Substitutions in a minibinder designed against a bacterial acetyltransferase

The surface of the bacterial acetyltransferase covered by the binder comprised a helical region, its adjoining loops and a neighbouring patch around a tryptophan near the target's N terminus. The 83-residue minibinder met this surface with its second, third and fourth helices and the loop preceding the fourth. All structures and changes in binding described here were computed, and none was measured experimentally.

Target sequence: MIGNDVWIGYGATIMPGINIGDGAIIGAQSVVTRDVPSYRIVGGNPAQEIRKRFEDSMIEDLLNIRWWDWDIQKITRHLHAICGADIEVLRRAFDSE

Starting binder sequence: SPPLKEKDFSSPEEYLKALLERIINSKSKKEMQKALEGVMKVAIKYRTKKLIEIMDEYADKINEKLLDKGFIPLHSYHKILKQ

A model of the two together, with the target as the first chain:
Amino acid sequence: MIGNDVWIGYGATIMPGINIGDGAIIGAQSVVTRDVPSYRIVGGNPAQEIRKRFEDSMIEDLLNIRWWDWDIQKITRHLHAICGADIEVLRRAFDSE
Amino acid sequence: SPPLKEKDFSSPEEYLKALLERIINSKSKKEMQKALEGVMKVAIKYRTKKLIEIMDEYADKINEKLLDKGFIPLHSYHKILKQ
Repeated sequence: MIGNDVWIGYGATIMPGINIGDGAIIGAQSVVTRDVPSYRIVGGNPAQEIRKRFEDSMIEDLLNIRWWDWDIQKITRHLHAICGADIEVLRRAFDSE
Repeated sequence: SPPLKEKDFSSPEEYLKALLERIINSKSKKEMQKALEGVMKVAIKYRTKKLIEIMDEYADKINEKLLDKGFIPLHSYHKILKQ
């Protein structure tokens, strides 16, 4: 199962039955042998966590906001904040729209 | 650098390439964010296989730079385009 907002680098191998969390990044040529939690960057053979994309509080917010599920008009209106990961604007757009 | 405007290019493909090159060459986070916004706007506007292919060709070069600045990677646009 591969989540949303996921990037899989060229030549990466993901073993059968592995879950890749929302927002994860898989480095090129990596061999993923274990589940990857949301918003982690992993790499290598076997793949190891390199770092988180954001602080834990921001990861929690992004997983609740789920901007990738918004309709295209809402996404288009908020592209500036989405592209820049502006969590304060995204939270307000989630609450009010 | 001055903003890139679609009307100044011969095709959406050439406009998209210019935006992607702006992201690669820029030193300014604000300039990169504007260019990425432009990429997403043109991808949403046209939704052609050719534009998606161009974005995929650039993804490896660009995504490391985007992630370093805390931006979304280009691959995320696929979910948006399916709406």

Substitutions were made only in the binder. Each variant was built on and compared with the reference, the best design up to that point, which was initially the starting sequence.

The first variant carried E37N+Q83M. In helix 2, E37 had lain against target H80 and hydrogen-bonded to it, while the terminal Q83 had bonded to the backbone of target W70 and I72. Predicted affinity went down. The variant could not be placed reliably on the target, so the responsible contacts remained unknown.

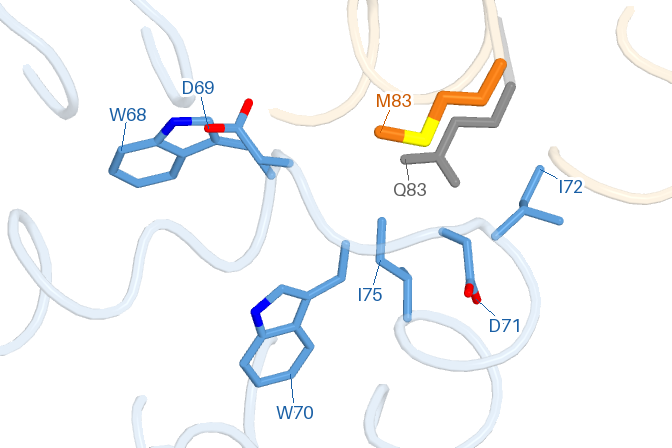
Q83M near target W70, D71 and I72, with the old side chain in gray, the new one in orange and target residues in blue. Throughout, dashed lines are the polar contacts of just the one model drawn; the text counts only contacts that most of the models share.

R47Q replaced a loop arginine that had only grazed target I72. In this variant, the binder's modelled hold on the target was weaker. No dependable binding arrangement emerged, and the marginal original contact did not explain the loss.

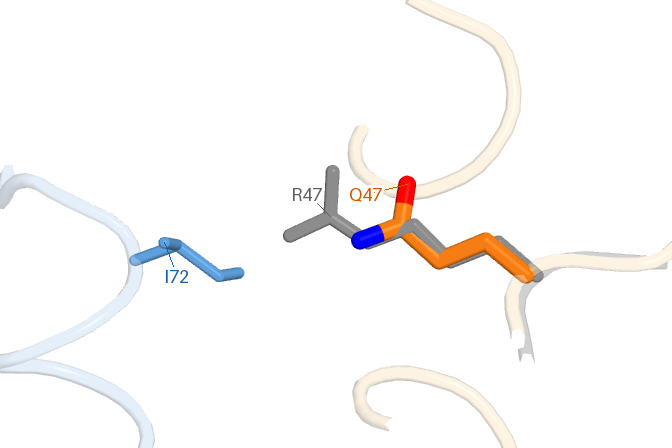
R47Q beside target I72.

R47A+A59L changed the same arginine together with a helix 3 alanine that had rested on target W7. Given this pair, the variant was expected to fall short of the reference in binding. Its position on the target was uncertain. Leucine may have crowded the tryptophan, although replacing R47 alone had already been unfavorable.

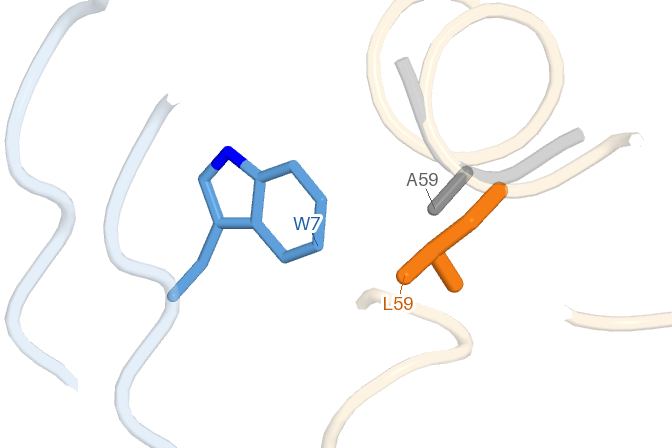
A59L beside target W7.

E37N+D60A altered the glutamate bonded to target H80 and a helix 3 aspartate at the fringe of target W7 and Y10. With both included, the binder was predicted to underperform the reference. The complex was again poorly defined. The shorter asparagine may have reached the histidine less well, but E37N was never examined alone.

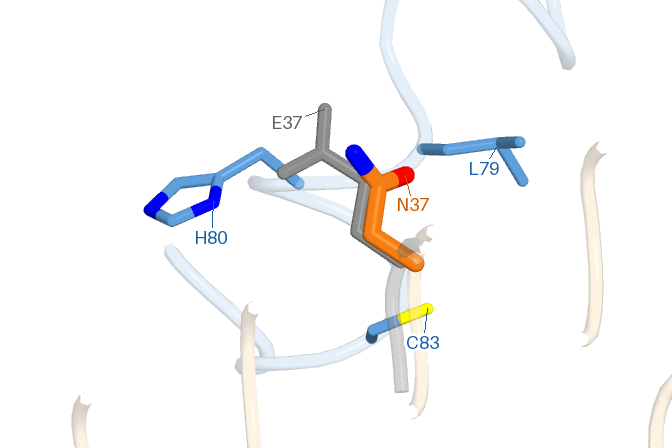
E37N near target L79, H80 and C83.

M40R+I44Y replaced two helix 2 residues that had contacted target L79, with I44 also touching target I72. Bearing these substitutions, the binder was predicted to bind far less strongly. No trustworthy placement was obtained, but a charge and a bulky ring plausibly suited this aliphatic surface poorly. The starting design remained the reference.

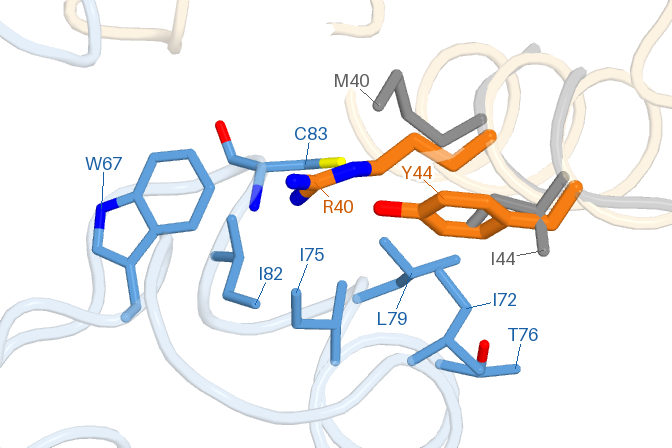
M40R+I44Y laid onto the earlier design's pose, near target I72, I75, L79 and C83.

M40F+K41R changed the methionine lying against target L79 and the adjacent lysine, which had scarcely reached that leucine. Taken together, the substitutions appeared to favor binding greatly in the prediction, and the variant became the reference. F40 spanned target L79 and C83, while R41 lay along target L79 and hydrogen-bonded to the backbone of target T76. Binder L67 also gained a backbone hydrogen bond to target R51. Broader nonpolar coverage and the added bonds may both have helped, but neither substitution could be credited separately.

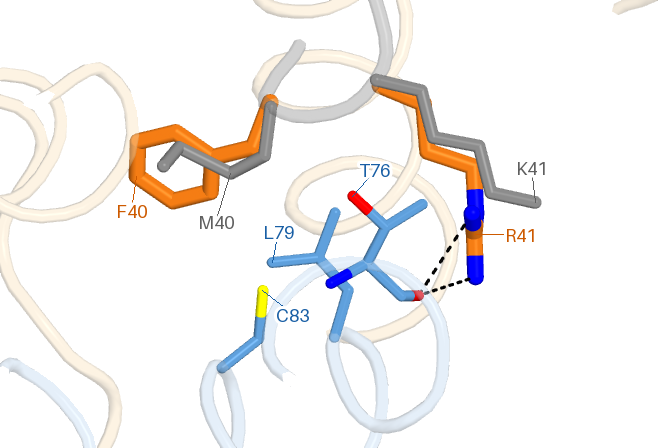
M40F+K41R with target T76, L79 and C83.

I44T replaced the helix 2 isoleucine resting on target I72. Predicted affinity went down sharply. Threonine still touched that residue, but hydrogen bonds from binder L67 to target R51 and from binder K82 to target W70 disappeared. The smaller, partly polar side chain probably made a poorer hydrophobic partner and may have changed how the binder was seated.

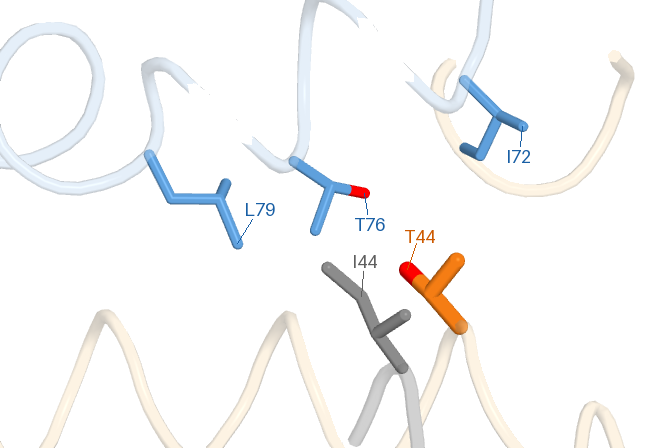
I44T near target I72, T76 and L79.

Q33I+D60N altered a helix 2 glutamine that had hydrogen-bonded to both the side chain and backbone of target H80, along with the aspartate skirting target W7. The binder's computed hold on the target was much weaker. I33 still touched target H80 and G84 but formed neither bond, and N60 stayed peripheral. A salt bridge between binder D68 and target R51 was also lost. Removal of the glutamine's amide was a likely cause, though it was not isolated.

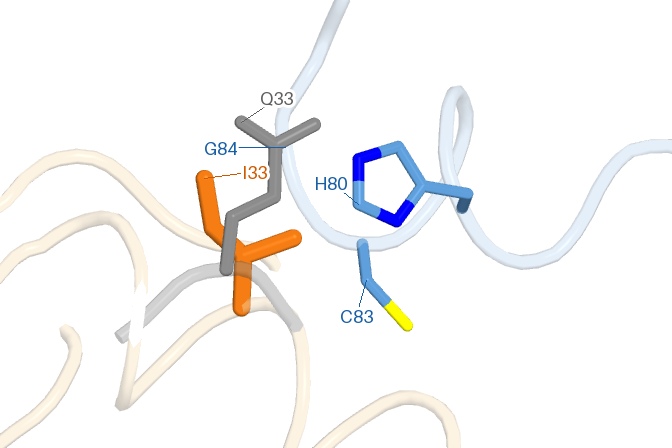
Q33I with target H80, C83 and G84.

S76G replaced a loop serine that had hydrogen-bonded to target D5. Given this substitution, the variant was expected to bind less well than the reference. Glycine made no persistent contact with the target. Loss of a hydroxyl suited to the aspartate's carboxylate, perhaps compounded by greater loop flexibility, offered a reasonable explanation.

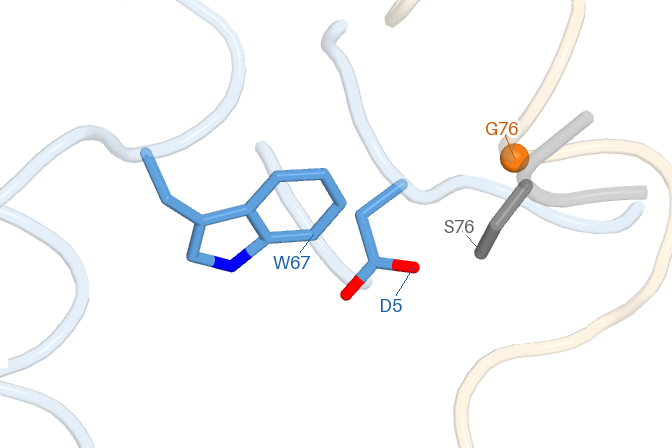
S76G near target D5 and W67.

R41M+I80L changed the arginine bonded to the backbone of target T76 and a helix 4 isoleucine touching target W67 and I75. With this pair included, the binder was predicted to underperform the reference by a wide margin. M41 touched target T76 and L79 without the hydrogen bond, and L80 kept target I75 but lost W67. Either the missing bond or leucine's different branching could have been responsible.

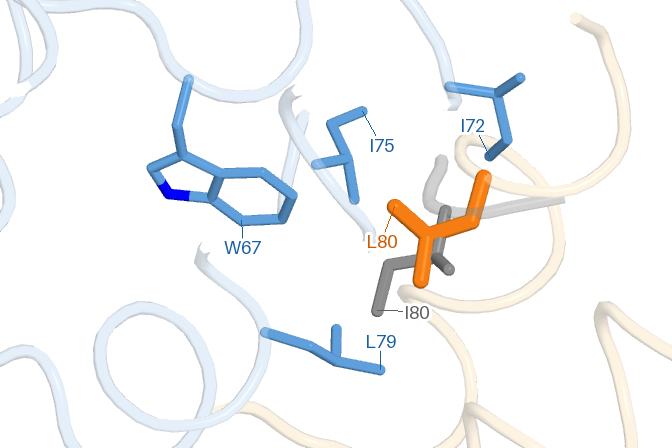
I80L among target W67, I72, I75 and L79.

L67A+H75N replaced a helix 3 leucine lying against target I25 and R53 and a loop histidine lying against target W7. Bearing both substitutions, the modelled binder bound less strongly. A67 hardly reached the target, whereas N75 kept the tryptophan contact and bonded to the backbone of target V6. That new bond apparently did not compensate for the leucine's lost contacts.

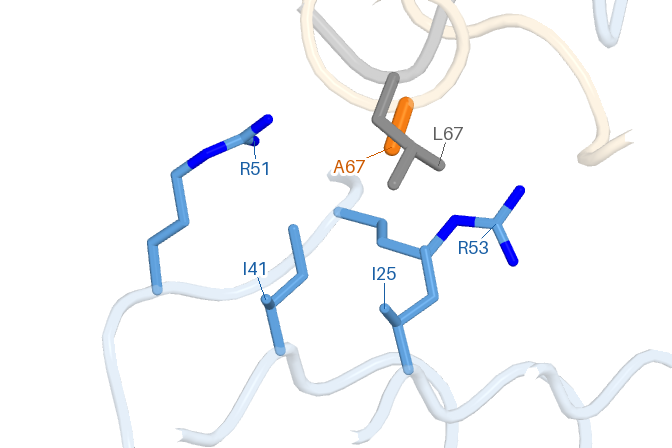
L67A near target I25, I41, R51 and R53.

Q33F+L67P changed the glutamine bonded to target H80 and the same leucine, whose backbone had bonded to target R51. As a pair, they appeared to disfavor computed binding. The binder shifted, with F33 lying on target C83, G84 and A85, P67 making no lasting contact, and binder E37 losing its bond to target H80. Neither new side chain could hydrogen-bond, and proline may also have distorted helix 3.

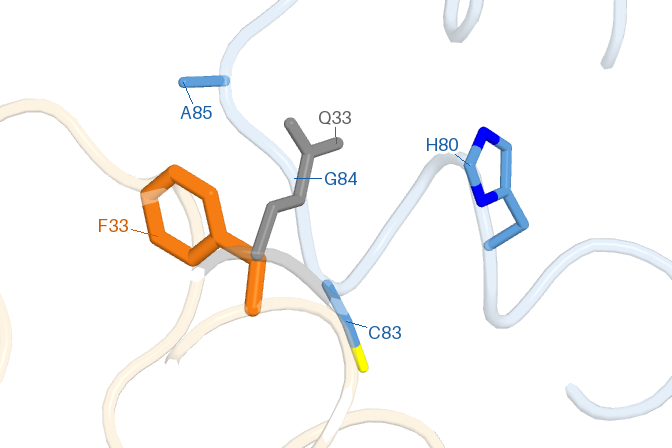
Q33F with target H80, C83, G84 and A85.

P73F, made like the preceding variant on the M40F+K41R reference, replaced a loop proline that had only brushed target D5, W7, I25 and R53. Predicted affinity went up, and the substitution was carried forward. The binder settled into a different position, with F73 against target W67 and I82 and binder D60 hydrogen-bonded to target W7. Covering that hydrophobic site probably outweighed the loss of the bonds from binder R41 to target T76 and from binder L67 to target R51.

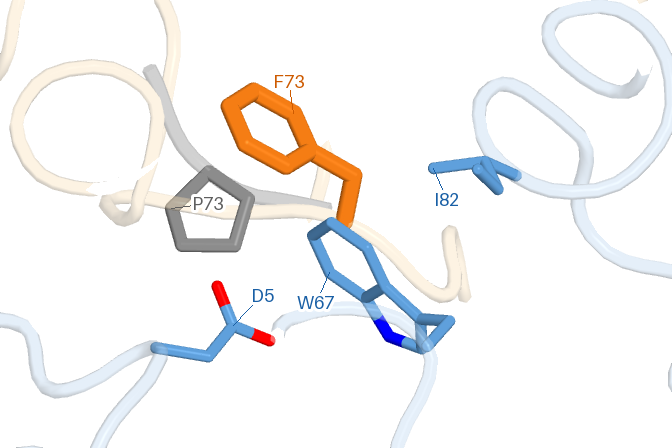
P73F near target D5, W67 and I82, with the old binder laid onto the new pose.

E37Y+E64V changed two glutamates. E37 had contacted target L79, H80 and C83 while bonding to the histidine, and E64, in helix 3, had touched target W7. The variant's predicted hold on the target was weaker. V64 retained the tryptophan contact, but Y37 lost both the hydrogen bond and target C83, suggesting that tyrosine was a poorer partner for this site.

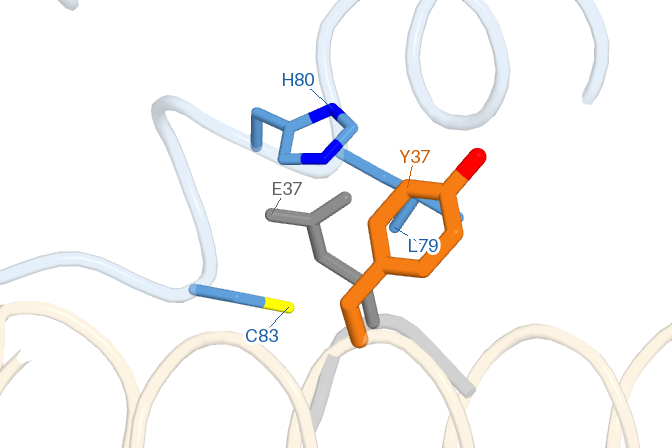
E37Y beside target L79, H80 and C83.

Q33F+F73D replaced the glutamine bonded to the backbone of target H80 and the ring covering target W67 and I82. Given these changes, the variant was expected to fall far short of the reference in binding. F33 touched only target G84. D73 lay against target W7 and made a backbone hydrogen bond to target D5, but the two negative side chains were close together. Repulsion and lost nonpolar contact probably both contributed.

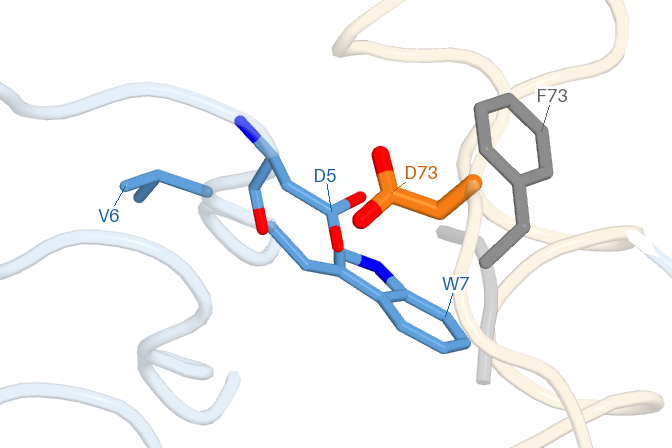
F73D near target D5, V6 and W7, with the old binder superimposed on the new pose.

F71Q+F73R replaced both loop phenylalanines, of which F71 had covered target C83 and G84 and bonded through its backbone to target R53. With the pair present, the binder was predicted to bind much more weakly than the reference. Q71 bonded instead to the backbone of target A85, and R73 kept target W67 but not I82. Flexible polar side chains seemed unable to reproduce the rings' coverage.

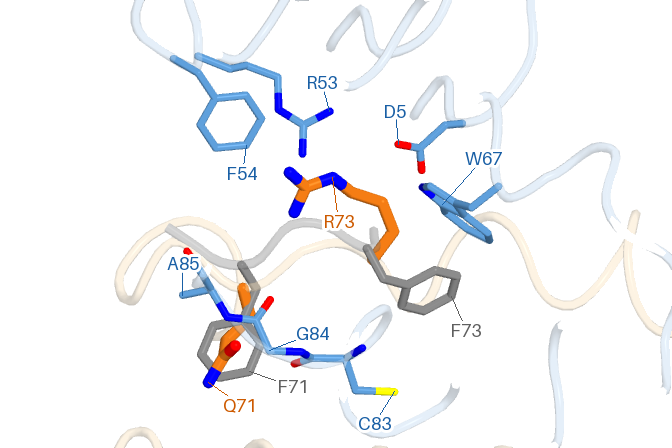
F71Q+F73R among target R53, W67, C83, G84 and A85.

F73D was then examined alone, again replacing the ring on target W67 and I82. Bearing this substitution, the binder was computed to bind far less strongly. D73 once more sat against target W7 and close to the like charge of target D5. This change was therefore sufficient for a large loss without Q33F, probably because it vacated a hydrophobic site and brought two carboxylates together.

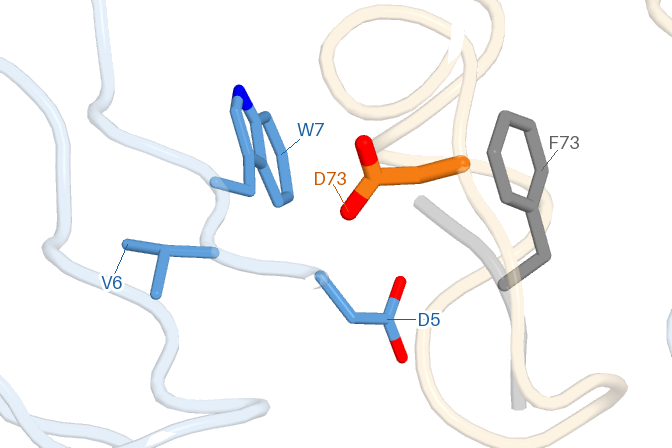
F73D alone beside target D5, V6 and W7, with the old binder laid onto the new pose.

E37R+F71V altered the glutamate bonded to target H80 and the phenylalanine over target C83 and G84. Together they appeared to disfavor binding in the model. R37 kept its neighbours but not the hydrogen bond, and V71 retained target C83 and the backbone bond to R53 while losing G84. Binder Q33 also lost its bond to target H80, so weaker anchoring around that histidine was a plausible cause.

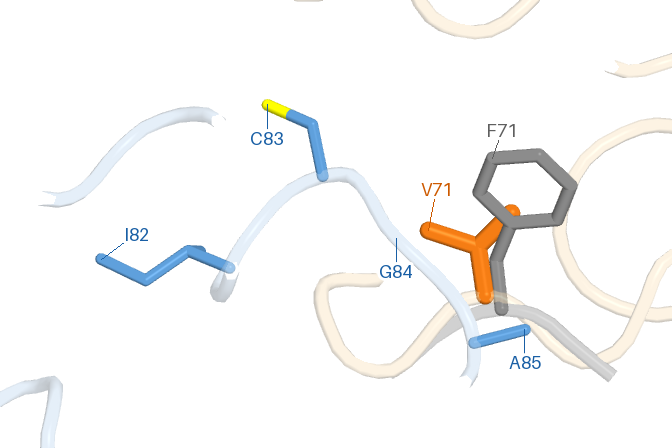
F71V near target I82, C83, G84 and A85.

N63F+F73Y changed a helix 3 asparagine touching target W7 and the phenylalanine on target W67 and I82. Predicted affinity went up, and the variant became the reference. F63 reached both W7 and I25 of the target, while Y73 preserved the ring's contacts and added a backbone-to-backbone hydrogen bond with target I82. Wider hydrophobic coverage or a better seated loop could have explained the gain. The substitutions were not separated, and no bond to the target was attributed to the tyrosine hydroxyl.

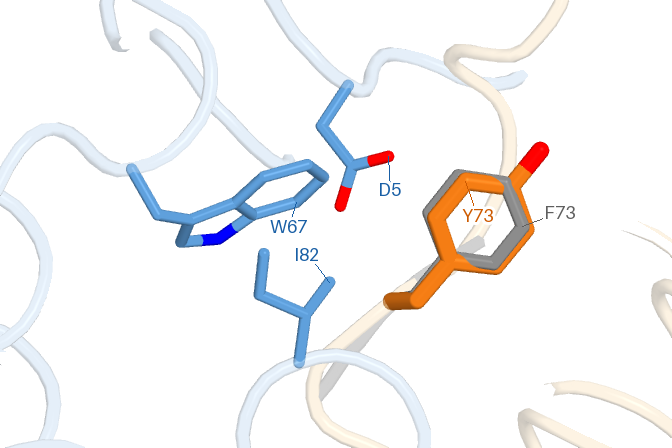
F73Y with target D5, W67 and I82.

This variant was the best design overall. It carried M40F+K41R+N63F+P73Y relative to the start, had a confidently modelled interface and was predicted to bind far better than the starting design.

Final binder sequence: SPPLKEKDFSSPEEYLKALLERIINSKSKKEMQKALEGVFRVAIKYRTKKLIEIMDEYADKIFEKLLDKGFIYLHSYHKILKQ

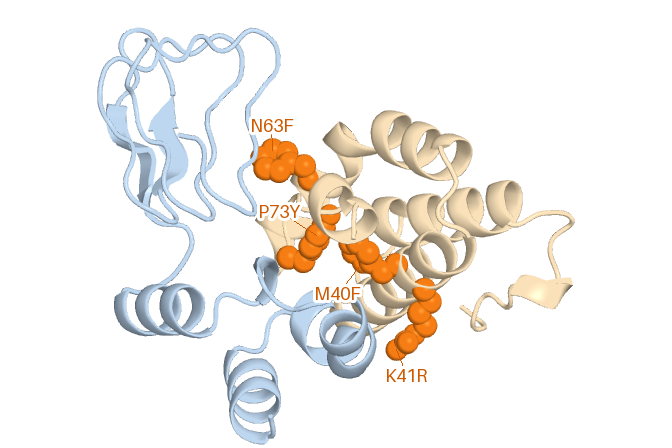
The final complex, with the target in pale blue, the binder in pale orange and side chains that differ from the start as orange spheres.

Overall, the predictions favored aromatic side chains over the target's nonpolar patches, bordered by specific polar contacts. The clearest case was binder position 73, where phenylalanine or tyrosine covered target W67 and I82. The best design also placed binder F40 on target L79 and C83, binder F63 on target W7 and I25, and binder F71 on target C83 and G84, although the evidence for these came from paired substitutions. Sizeable aliphatic residues were preferred at binder positions 44, 67 and 80, facing target I72, I25 and I75, respectively. Among polar binder residues, the predictions favored Q33 and E37 as hydrogen-bonding partners for target H80, S76 for target D5, and arginine at position 41 alongside target L79. Retaining binder R47 was also favored, for reasons the contacts did not reveal.

The predictions argued against an acidic residue at binder position 73 near target D5, against polar or charged replacements on the hydrophobic patches, and against trimming side chains until they no longer reached the target. Added bulk was not favored everywhere, since each variant that put a hydrophobic or aromatic residue at binder position 33 or 37 gave up hydrogen bonding to target H80 and was predicted to bind less well.